Minibinder mutants against an aphid F-box/SPRY domain protein

The target is F-box/SPRY domain-containing protein 1 from Aphidomorpha.

Target sequence: MDVYHAPQYLPDLVLDIIFSNMELPDLLSCMLVCQNWNRVINDTRSETWKLICRRKIPKELLKSELLSQLHSHKAKLRALYHSWNPDDCSMHIVVKQNGFTLHRNPVAQSTDMARTKIGYSSGKHVWEITWTGPLGTVAMVGVSTKEAPVHCSGYLPLLGIDKHSWGWNLIDNVLLHNGVSHGSYPLLNNAPKYQIGEKLQLILDSENGTLHFEKCNEFLGIAFKNLPKTKLYPSVSAVYGNTEISVVYIGKPLYG

Starting binder: MSELGRRLLALEGVSADELTPEERAVMEGVARDVQKFGFFDPDFEDYRSVVRAAKRRRRARRR

Modelled complex:
Amino acid sequence: MDVYHAPQYLPDLVLDIIFSNMELPDLLSCMLVCQNWNRVINDTRSETWKLICRRKIPKELLKSELLSQLHSHKAKLRALYHSWNPDDCSMHIVVKQNGFTLHRNPVAQSTDMARTKIGYSSGKHVWEITWTGPLGTVAMVGVSTKEAPVHCSGYLPLLGIDKHSWGWNLIDNVLLHNGVSHGSYPLLNNAPKYQIGEKLQLILDSENGTLHFEKCNEFLGIAFKNLPKTKLYPSVSAVYGNTEISVVYIGKPLYG
Amino acid sequence: MSELGRRLLALEGVSADELTPEERAVMEGVARDVQKFGFFDPDFEDYRSVVRAAKRRRRARRR
Repeated sequence: MDVYHAPQYLPDLVLDIIFSNMELPDLLSCMLVCQNWNRVINDTRSETWKLICRRKIPKELLKSELLSQLHSHKAKLRALYHSWNPDDCSMHIVVKQNGFTLHRNPVAQSTDMARTKIGYSSGKHVWEITWTGPLGTVAMVGVSTKEAPVHCSGYLPLLGIDKHSWGWNLIDNVLLHNGVSHGSYPLLNNAPKYQIGEKLQLILDSENGTLHFEKCNEFLGIAFKNLPKTKLYPSVSAVYGNTEISVVYIGKPLYG
Repeated sequence: MSELGRRLLALEGVSADELTPEERAVMEGVARDVQKFGFFDPDFEDYRSVVRAAKRRRRARRR
């Protein structure tokens, strides 16, 4: 057997065609074969990522305003990988649209939380959250560790209620952690209330241990400082029946 | 460390033995997420941070 029959020496274009016909588990195996195959698969211009993205994300979502900030198929697939985790949410939450949007079932006397699939303990990361359904009497956005409960009885500010979560209550503009108010937020004079449908950037700076939000390119102030050096997950908690919340991972901030 | 974690590190020529205990825990988390969700991006910050730290220590050791 000569070297020219070994797949790792094929031209990049041929390899790209071969890889573009594979499912993600097989691609992961191919990434692990050698550095050349890893390089070809991970090229953001690769046809492979376009075809996988089209198989994994419905066409309407790929063209939608929800993903419009993401300019490559790999970035859109990465966003799917960072979306809501259907295995890490309340039993009263349905994760739909391949993970980008959650729906809370109309259950009385219940507060329900969801976390993303991926959390970080290093770097600086941006998710975009859009609350498209009604807020109700309590609507929390923020971060939590895996230890934070995803459900409680009643209508409570669950995200922020204990030491495992940090939340901004969109209804009263109060920050909550460990059941204690950490003041008003946003840090603006006469801070406006969140309006349904607004895109909210959640910025987790795991290196400096801070969480802040931005809206319409406006910095809203540092919400929480001294966050623990552990994996933190973007999270929301909701009390309103049939409300919906979308999450899209953007990546690292442009300036940081 | 899991076999997947070792193989992911090997993509960058890094051995699990070069990692601190904290870095190994981070890398196990990366491997677990890759195993569960079937997607690996070498630009994942937790992965890149571990690799950068190991390579930085390797370079310092050669001086």

All structures and binding effects here are computed predictions, not laboratory measurements.

The first mutant puts phenylalanine in place of the binder's Leu11, serine in place of Gly29 and tryptophan in place of Phe40. On the target, Leu11 touches Leu32 and Asn38, Gly29 grazes Lys231, and Phe40 meets Met31. Predicted binding hardly moves, so the starting design remains the incumbent, the best so far. Phe11 keeps the same partners, Ser29 hydrogen-bonds to Lys231 and Trp40 adds target Leu28, without evident net benefit.

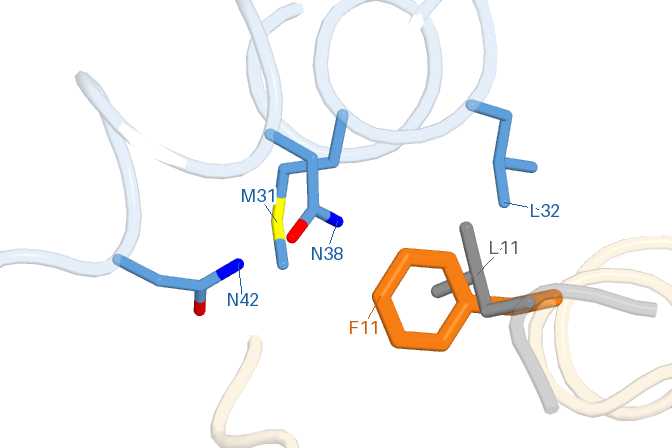
Phenylalanine (orange) in place of Leu11 (gray), with target Met31, Leu32, Asn38 and Asn42 (blue). The close-ups each come from a single predicted structure, whose polar contacts are dashed; the text goes by what most predictions agree on, which may be fewer bonds.

Next come proline in place of Phe37, which lies against target Tyr81, Lys117 and Ile118, and asparagine in place of Glu45, which forms a salt bridge with target Lys252. Interaction is predicted to be disfavoured, and no reliable pose emerges. Proline may distort the second helix, and asparagine lacks the charge for the bridge.

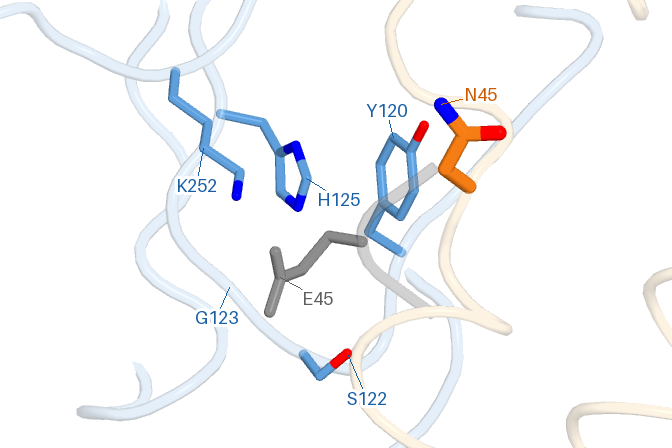
Asparagine in place of Glu45, overlaid on the earlier pose near target Tyr120, His125 and Lys252.

Glutamate goes in place of both Gly29 and Asp33 in the second helix, where Asp33 touches target Ile118 and pairs with Lys231. The computed call is that binding is down. The mutant's placement is uncertain; perhaps the longer acids fit poorly around the lysine.

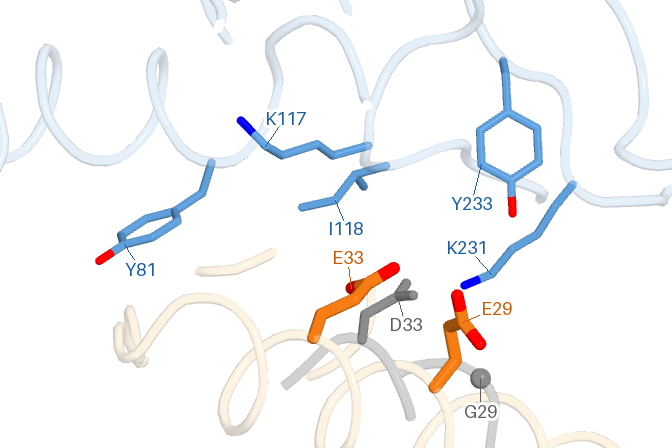
Glutamate in place of Asp33 and Gly29, with target Ile118 and Lys231.

Another mutant has leucine in place of Val26, aspartate in place of Gly29 and asparagine in place of Phe44. Val26 and Gly29 skim target Ser121 and Lys231 respectively, while Phe44, in the loop before the third helix, touches target His82. Recognition is expected to improve greatly, and this mutant becomes the incumbent. Leu26 remains peripheral, Asp29 rests against Lys231, and Asn44 meets target Tyr120. The binder's Asp43 gains a salt bridge to Arg78, and its Asp46 gains one to Lys231 plus a hydrogen bond to Ser121. Better pairing of polar groups may explain the gain, though no single replacement can be credited.

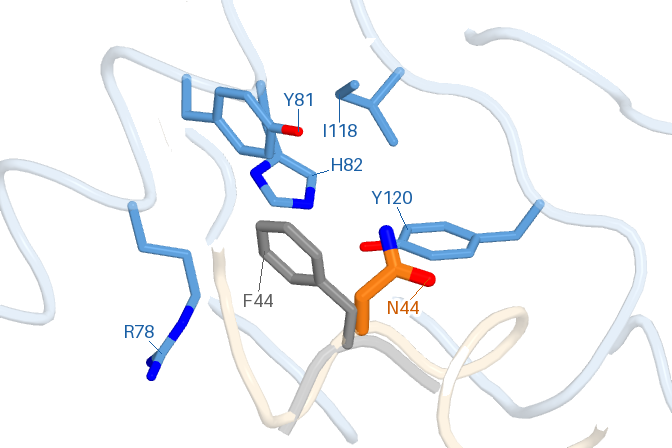
Asparagine in place of Phe44, with target His82 and Tyr120.

On this new background, glutamate goes in place of Asp41, the partner of target Arg78, and phenylalanine in place of Asp46, which bonds to target Ser121, Ser122 and Lys231. The pair is predicted to be highly detrimental, with no dependable pose. A phenyl ring cannot reproduce the aspartate's polar bonds, which is a likely cause.

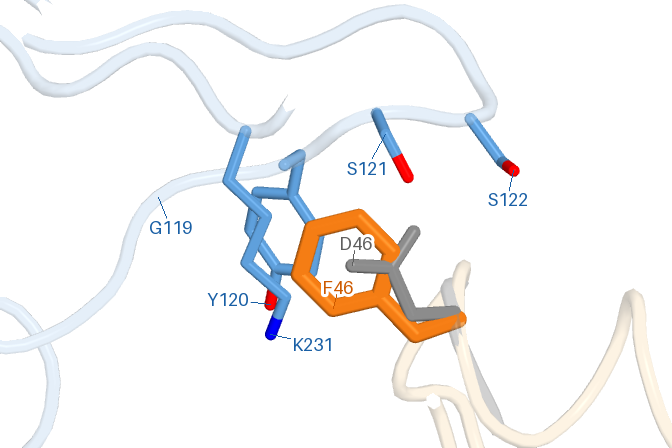
Phenylalanine in place of Asp46, overlaid on the earlier pose near target Ser121, Ser122 and Lys231.

The next mutant carries threonine in place of Leu11, a first-helix neighbour of target Leu32, and phenylalanine in place of Leu26, which brushes target Ser121 and Lys231. Its modelled binding is far weaker than the incumbent's, and its position is unresolved. Threonine offers less hydrophobic surface and suits helices less well, though these modest contacts hardly explain so large a drop.

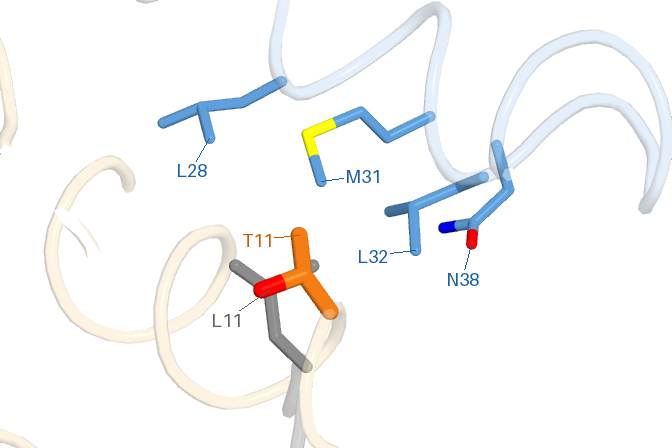
Threonine in place of Leu11, with target Leu28, Met31, Leu32 and Asn38.

Leucine in place of both Asp29 and Glu45 is combined with tyrosine in place of Phe37. The acids face target Lys231 and Lys252, and the ring sits among target Tyr81, Asn85, Lys117 and Ile118. The combination severely impairs predicted binding and yields no trustworthy complex. Removing negative charge beside the lysines is a plausible cost.

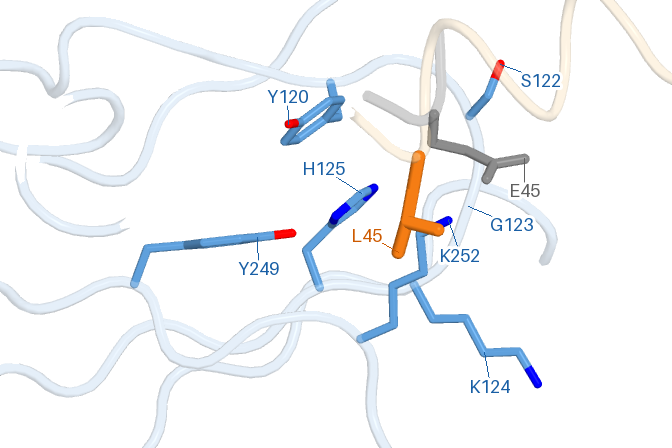
Leucine in place of Glu45, overlaid on the earlier pose near target Tyr120, His125 and Lys252.

Tyrosine in place of Phe37 returns, now with valine in place of Pro42 and proline in place of Ser49. Pro42 only grazes target Asn42 and Lys74, and Ser49 target Ser122. Interaction is computed to be strongly disfavoured, with no settled pose. The added hydroxyl may fit badly, but valine could also loosen the loop, and proline could kink the third helix.

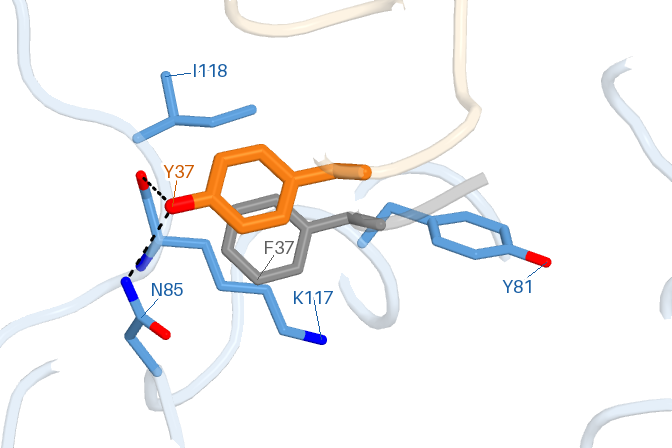
Tyrosine in place of Phe37, with target Tyr81, Asn85, Lys117 and Ile118.

Leucine goes in place of both Phe37 and Phe39, with asparagine in place of Asp46. Both rings touch target Tyr81, Phe39 also meets Trp49, Leu77 and Arg78, and Asp46 holds the target's serines. The prediction is that binding is sharply down. No pose is convincing; leucines probably underfill the aromatic sites, while asparagine gives up a charge.

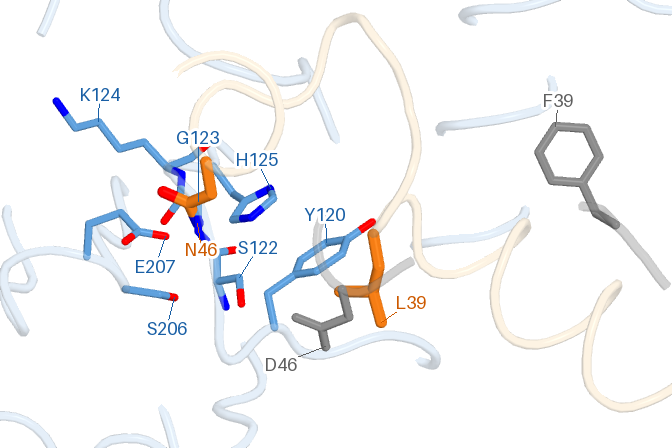
Leucine in place of Phe39 and asparagine in place of Asp46, overlaid on the earlier pose with target Tyr120, Ser122 and His125.

Lysine goes in place of Arg7, which has no stable partner in the incumbent, and methionine in place of Phe37, beside target Tyr81 and Ile118. Recognition is expected to deteriorate greatly. The binder adopts a different pose, with neither new residue in lasting contact. Flexible methionine may be a poor substitute for a flat, rigid ring.

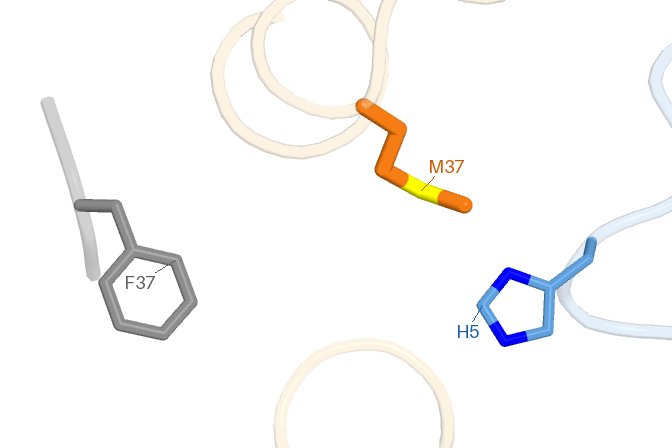
Methionine in place of Phe37, with the old binder overlaid on the new pose and target His5 drawn.

Within the loop, isoleucine goes in place of Phe39, which nestles by target Trp49 and Leu77, and arginine in place of Pro42, which skims target Asn42 and Lys74. This is predicted to be very detrimental, and the docking is uncertain. Isoleucine may not fill the ring's space, and arginine could repel Lys74.

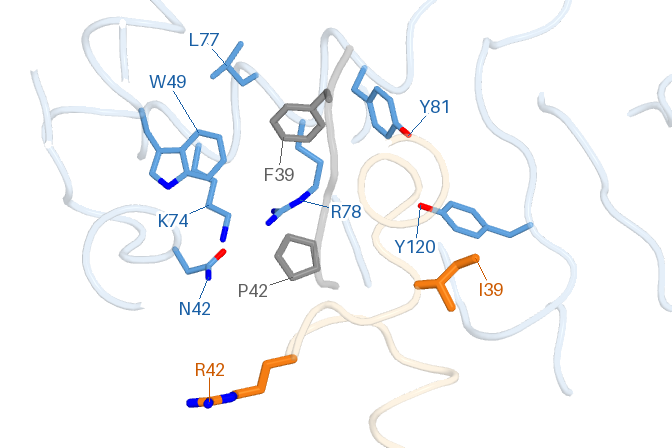
Isoleucine in place of Phe39 and arginine in place of Pro42, overlaid on the earlier pose near target Trp49, Lys74 and Tyr81.

The following mutant has lysine in place of Leu26, at the fringe of target Ser121 and Lys231, and glutamate in place of Asp43, which pairs with target Arg78. Its computed binding is stronger than the incumbent's, and both replacements are carried forward. Lys26 hydrogen-bonds to target Ser122, while Glu43 gives up Arg78 and just reaches target Lys252. The binder's Asp46 also loses its bridge to Lys231. A polar side chain may suit the serine-bearing loop better than leucine, though the contacts only partly explain the gain.

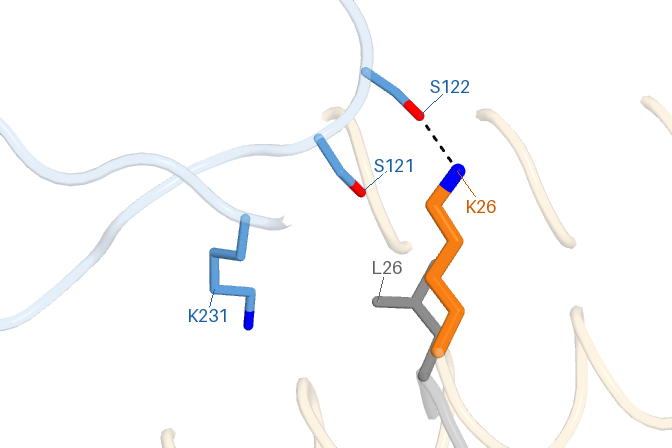
Lysine in place of Leu26, with target Ser121, Ser122 and Lys231.

Lysine then goes in place of Asp41, still paired with target Arg78, and glycine in place of Asp46, still bonded to target Ser121 and Ser122. These badly impair predicted binding, leaving no credible pose. Lysine would set like charges together, and glycine has no side chain to offer the serines.

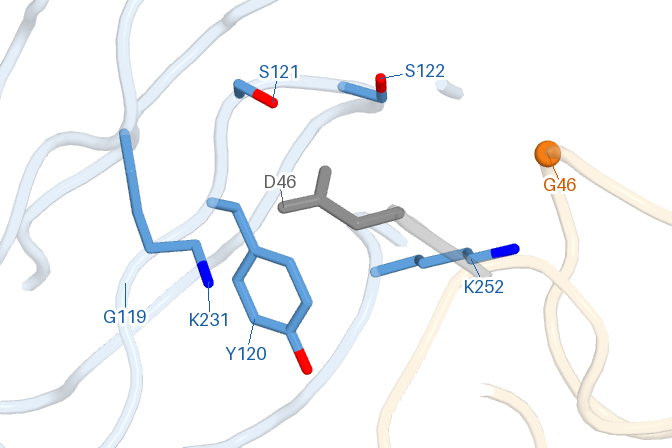
Glycine in place of Asp46, overlaid on the earlier pose near target Tyr120, Ser121 and Ser122.

Glutamate in place of Phe39, whose ring contacts target Trp49, Leu77, Arg78 and Tyr81, comes with lysine in place of Pro42, which touches target Asn42. Interaction is modelled as heavily disfavoured. Glu39 keeps only Tyr81, and Lys42 lies near the like charge of target Lys74. Lost hydrophobic contact and repulsion may both contribute.

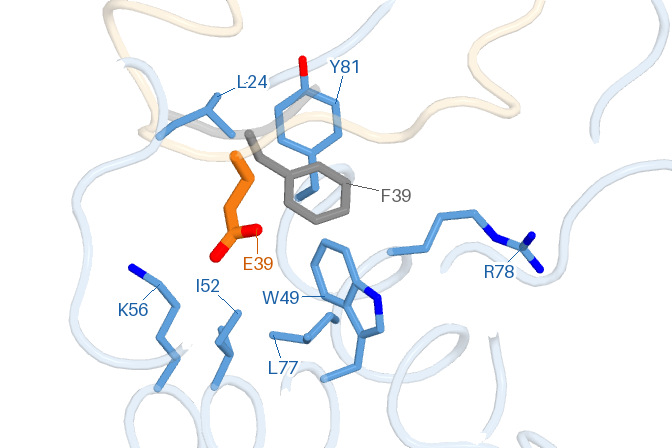
Glutamate in place of Phe39, with target Trp49, Leu77, Arg78 and Tyr81.

Tyrosine goes in place of both Phe39, in that same site, and Glu45, which lies along target Tyr120, Ser122, Gly123 and His125 and pairs with Lys252. Here the computed call is that binding is steeply down. Tyr39 loses Arg78, Tyr45 loses Tyr120 and the salt bridge, and the binder's Lys36 parts from target Asp87. Either the buried hydroxyl or the missing charge could be responsible.

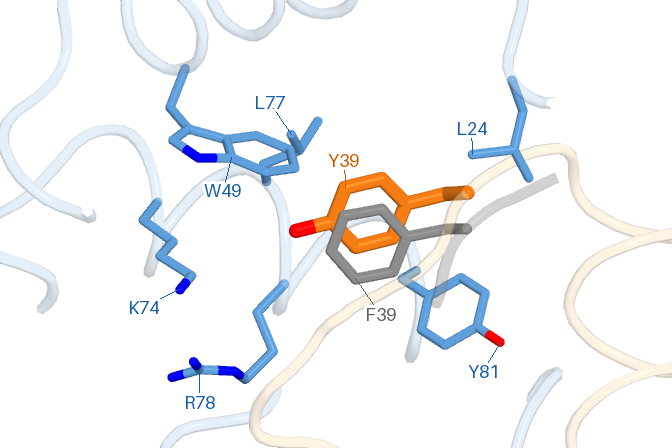
Tyrosine in place of Phe39, with target Trp49, Leu77, Arg78 and Tyr81.

Valine goes in place of Phe37, from the site around target Tyr81 and Ile118, and aspartate in place of Glu45, the partner of target Lys252. Recognition is predicted to deteriorate substantially. Asp45 keeps the bridge and hydrogen-bonds to target His125 but loses Tyr120. Val37 retains only target Lys117, and the binder's nearby Asp33 and Lys36 lose contacts too, suggesting that the ring helps seat this helix.

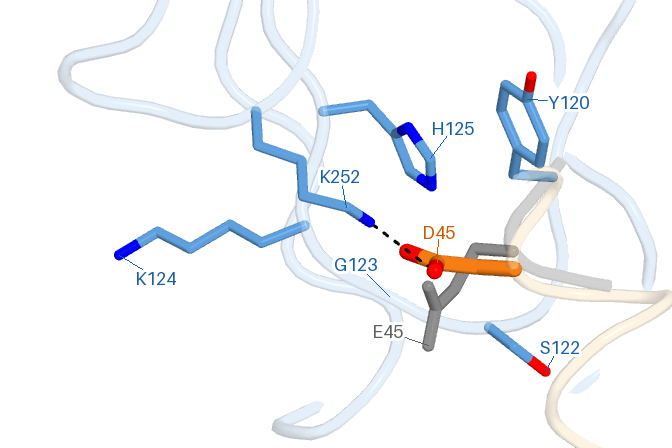
Aspartate in place of Glu45, with target Tyr120, His125 and Lys252.

Tyrosine goes in place of Arg7, which now hydrogen-bonds to the backbone of target Leu32, and alanine in place of Asp41, the partner of target Arg78. The pair is expected to be strongly detrimental. Neither newcomer holds a contact, so the lost polar links are the likely cost.

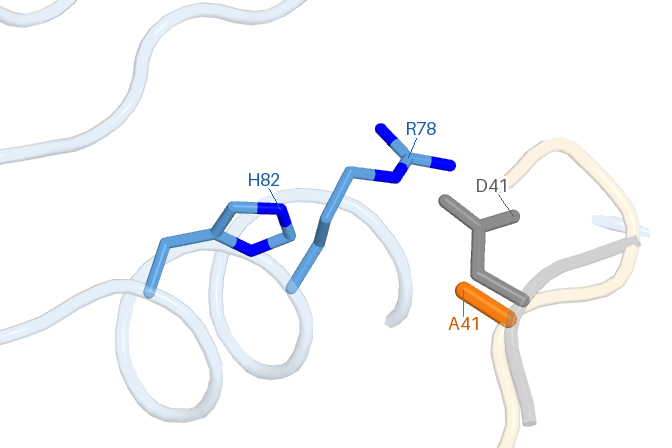
Alanine in place of Asp41, with target Arg78 and His82.

A further mutant has isoleucine in place of Leu4, arginine in place of Phe40 and asparagine in place of Ser49. On the target, Leu4 grazes Leu32, Phe40 rests on Met31, and Ser49 hydrogen-bonds to Ser122. Predicted binding is far weaker than the incumbent's, with no well-defined pose. A charge on the hydrophobic patch is a plausible cause, though the other replacements may contribute.

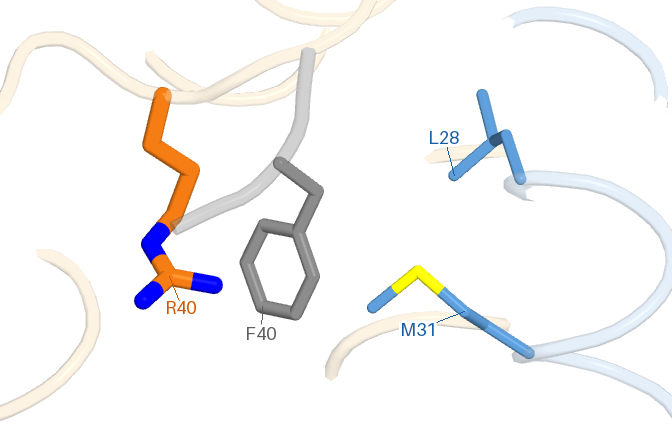
Arginine in place of Phe40, overlaid on the earlier pose near target Leu28 and Met31.

The best design carries Lys26, Asp29, Glu43 and Asn44. It is predicted to bind far better than the starting binder, with a confidently modelled interface.

Final binder: MSELGRRLLALEGVSADELTPEERAKMEDVARDVQKFGFFDPENEDYRSVVRAAKRRRRARRR

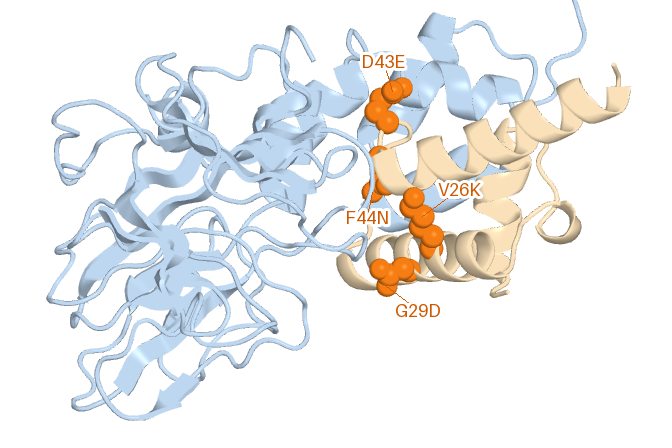
The final complex, with the target pale blue, the binder pale orange and the changed side chains as orange spheres.

Since every mutant combines replacements, lessons about single positions are inferences. The predictions favour phenylalanine at binder position 37, against target Tyr81 and Ile118, and at 39, against target Trp49 and Leu77. Every mutant altering either fares worse, even with tyrosine. Binder positions 11 and 40 appear to suit large hydrophobic side chains, facing target Leu32 and Met31.

Around these, the predictions favour the binder's Asp33, Asp41 and Glu45 opposite target Lys231, Arg78 and Lys252, and its Asp46 at target Ser121 and Ser122. The room for improvement seems to lie at the edges, with polar side chains at binder positions 26, 29, 43 and 44. They argue against shrinking the rings, removing those acids, putting proline in the helices, or bringing positive charge near target Lys74 and Arg78.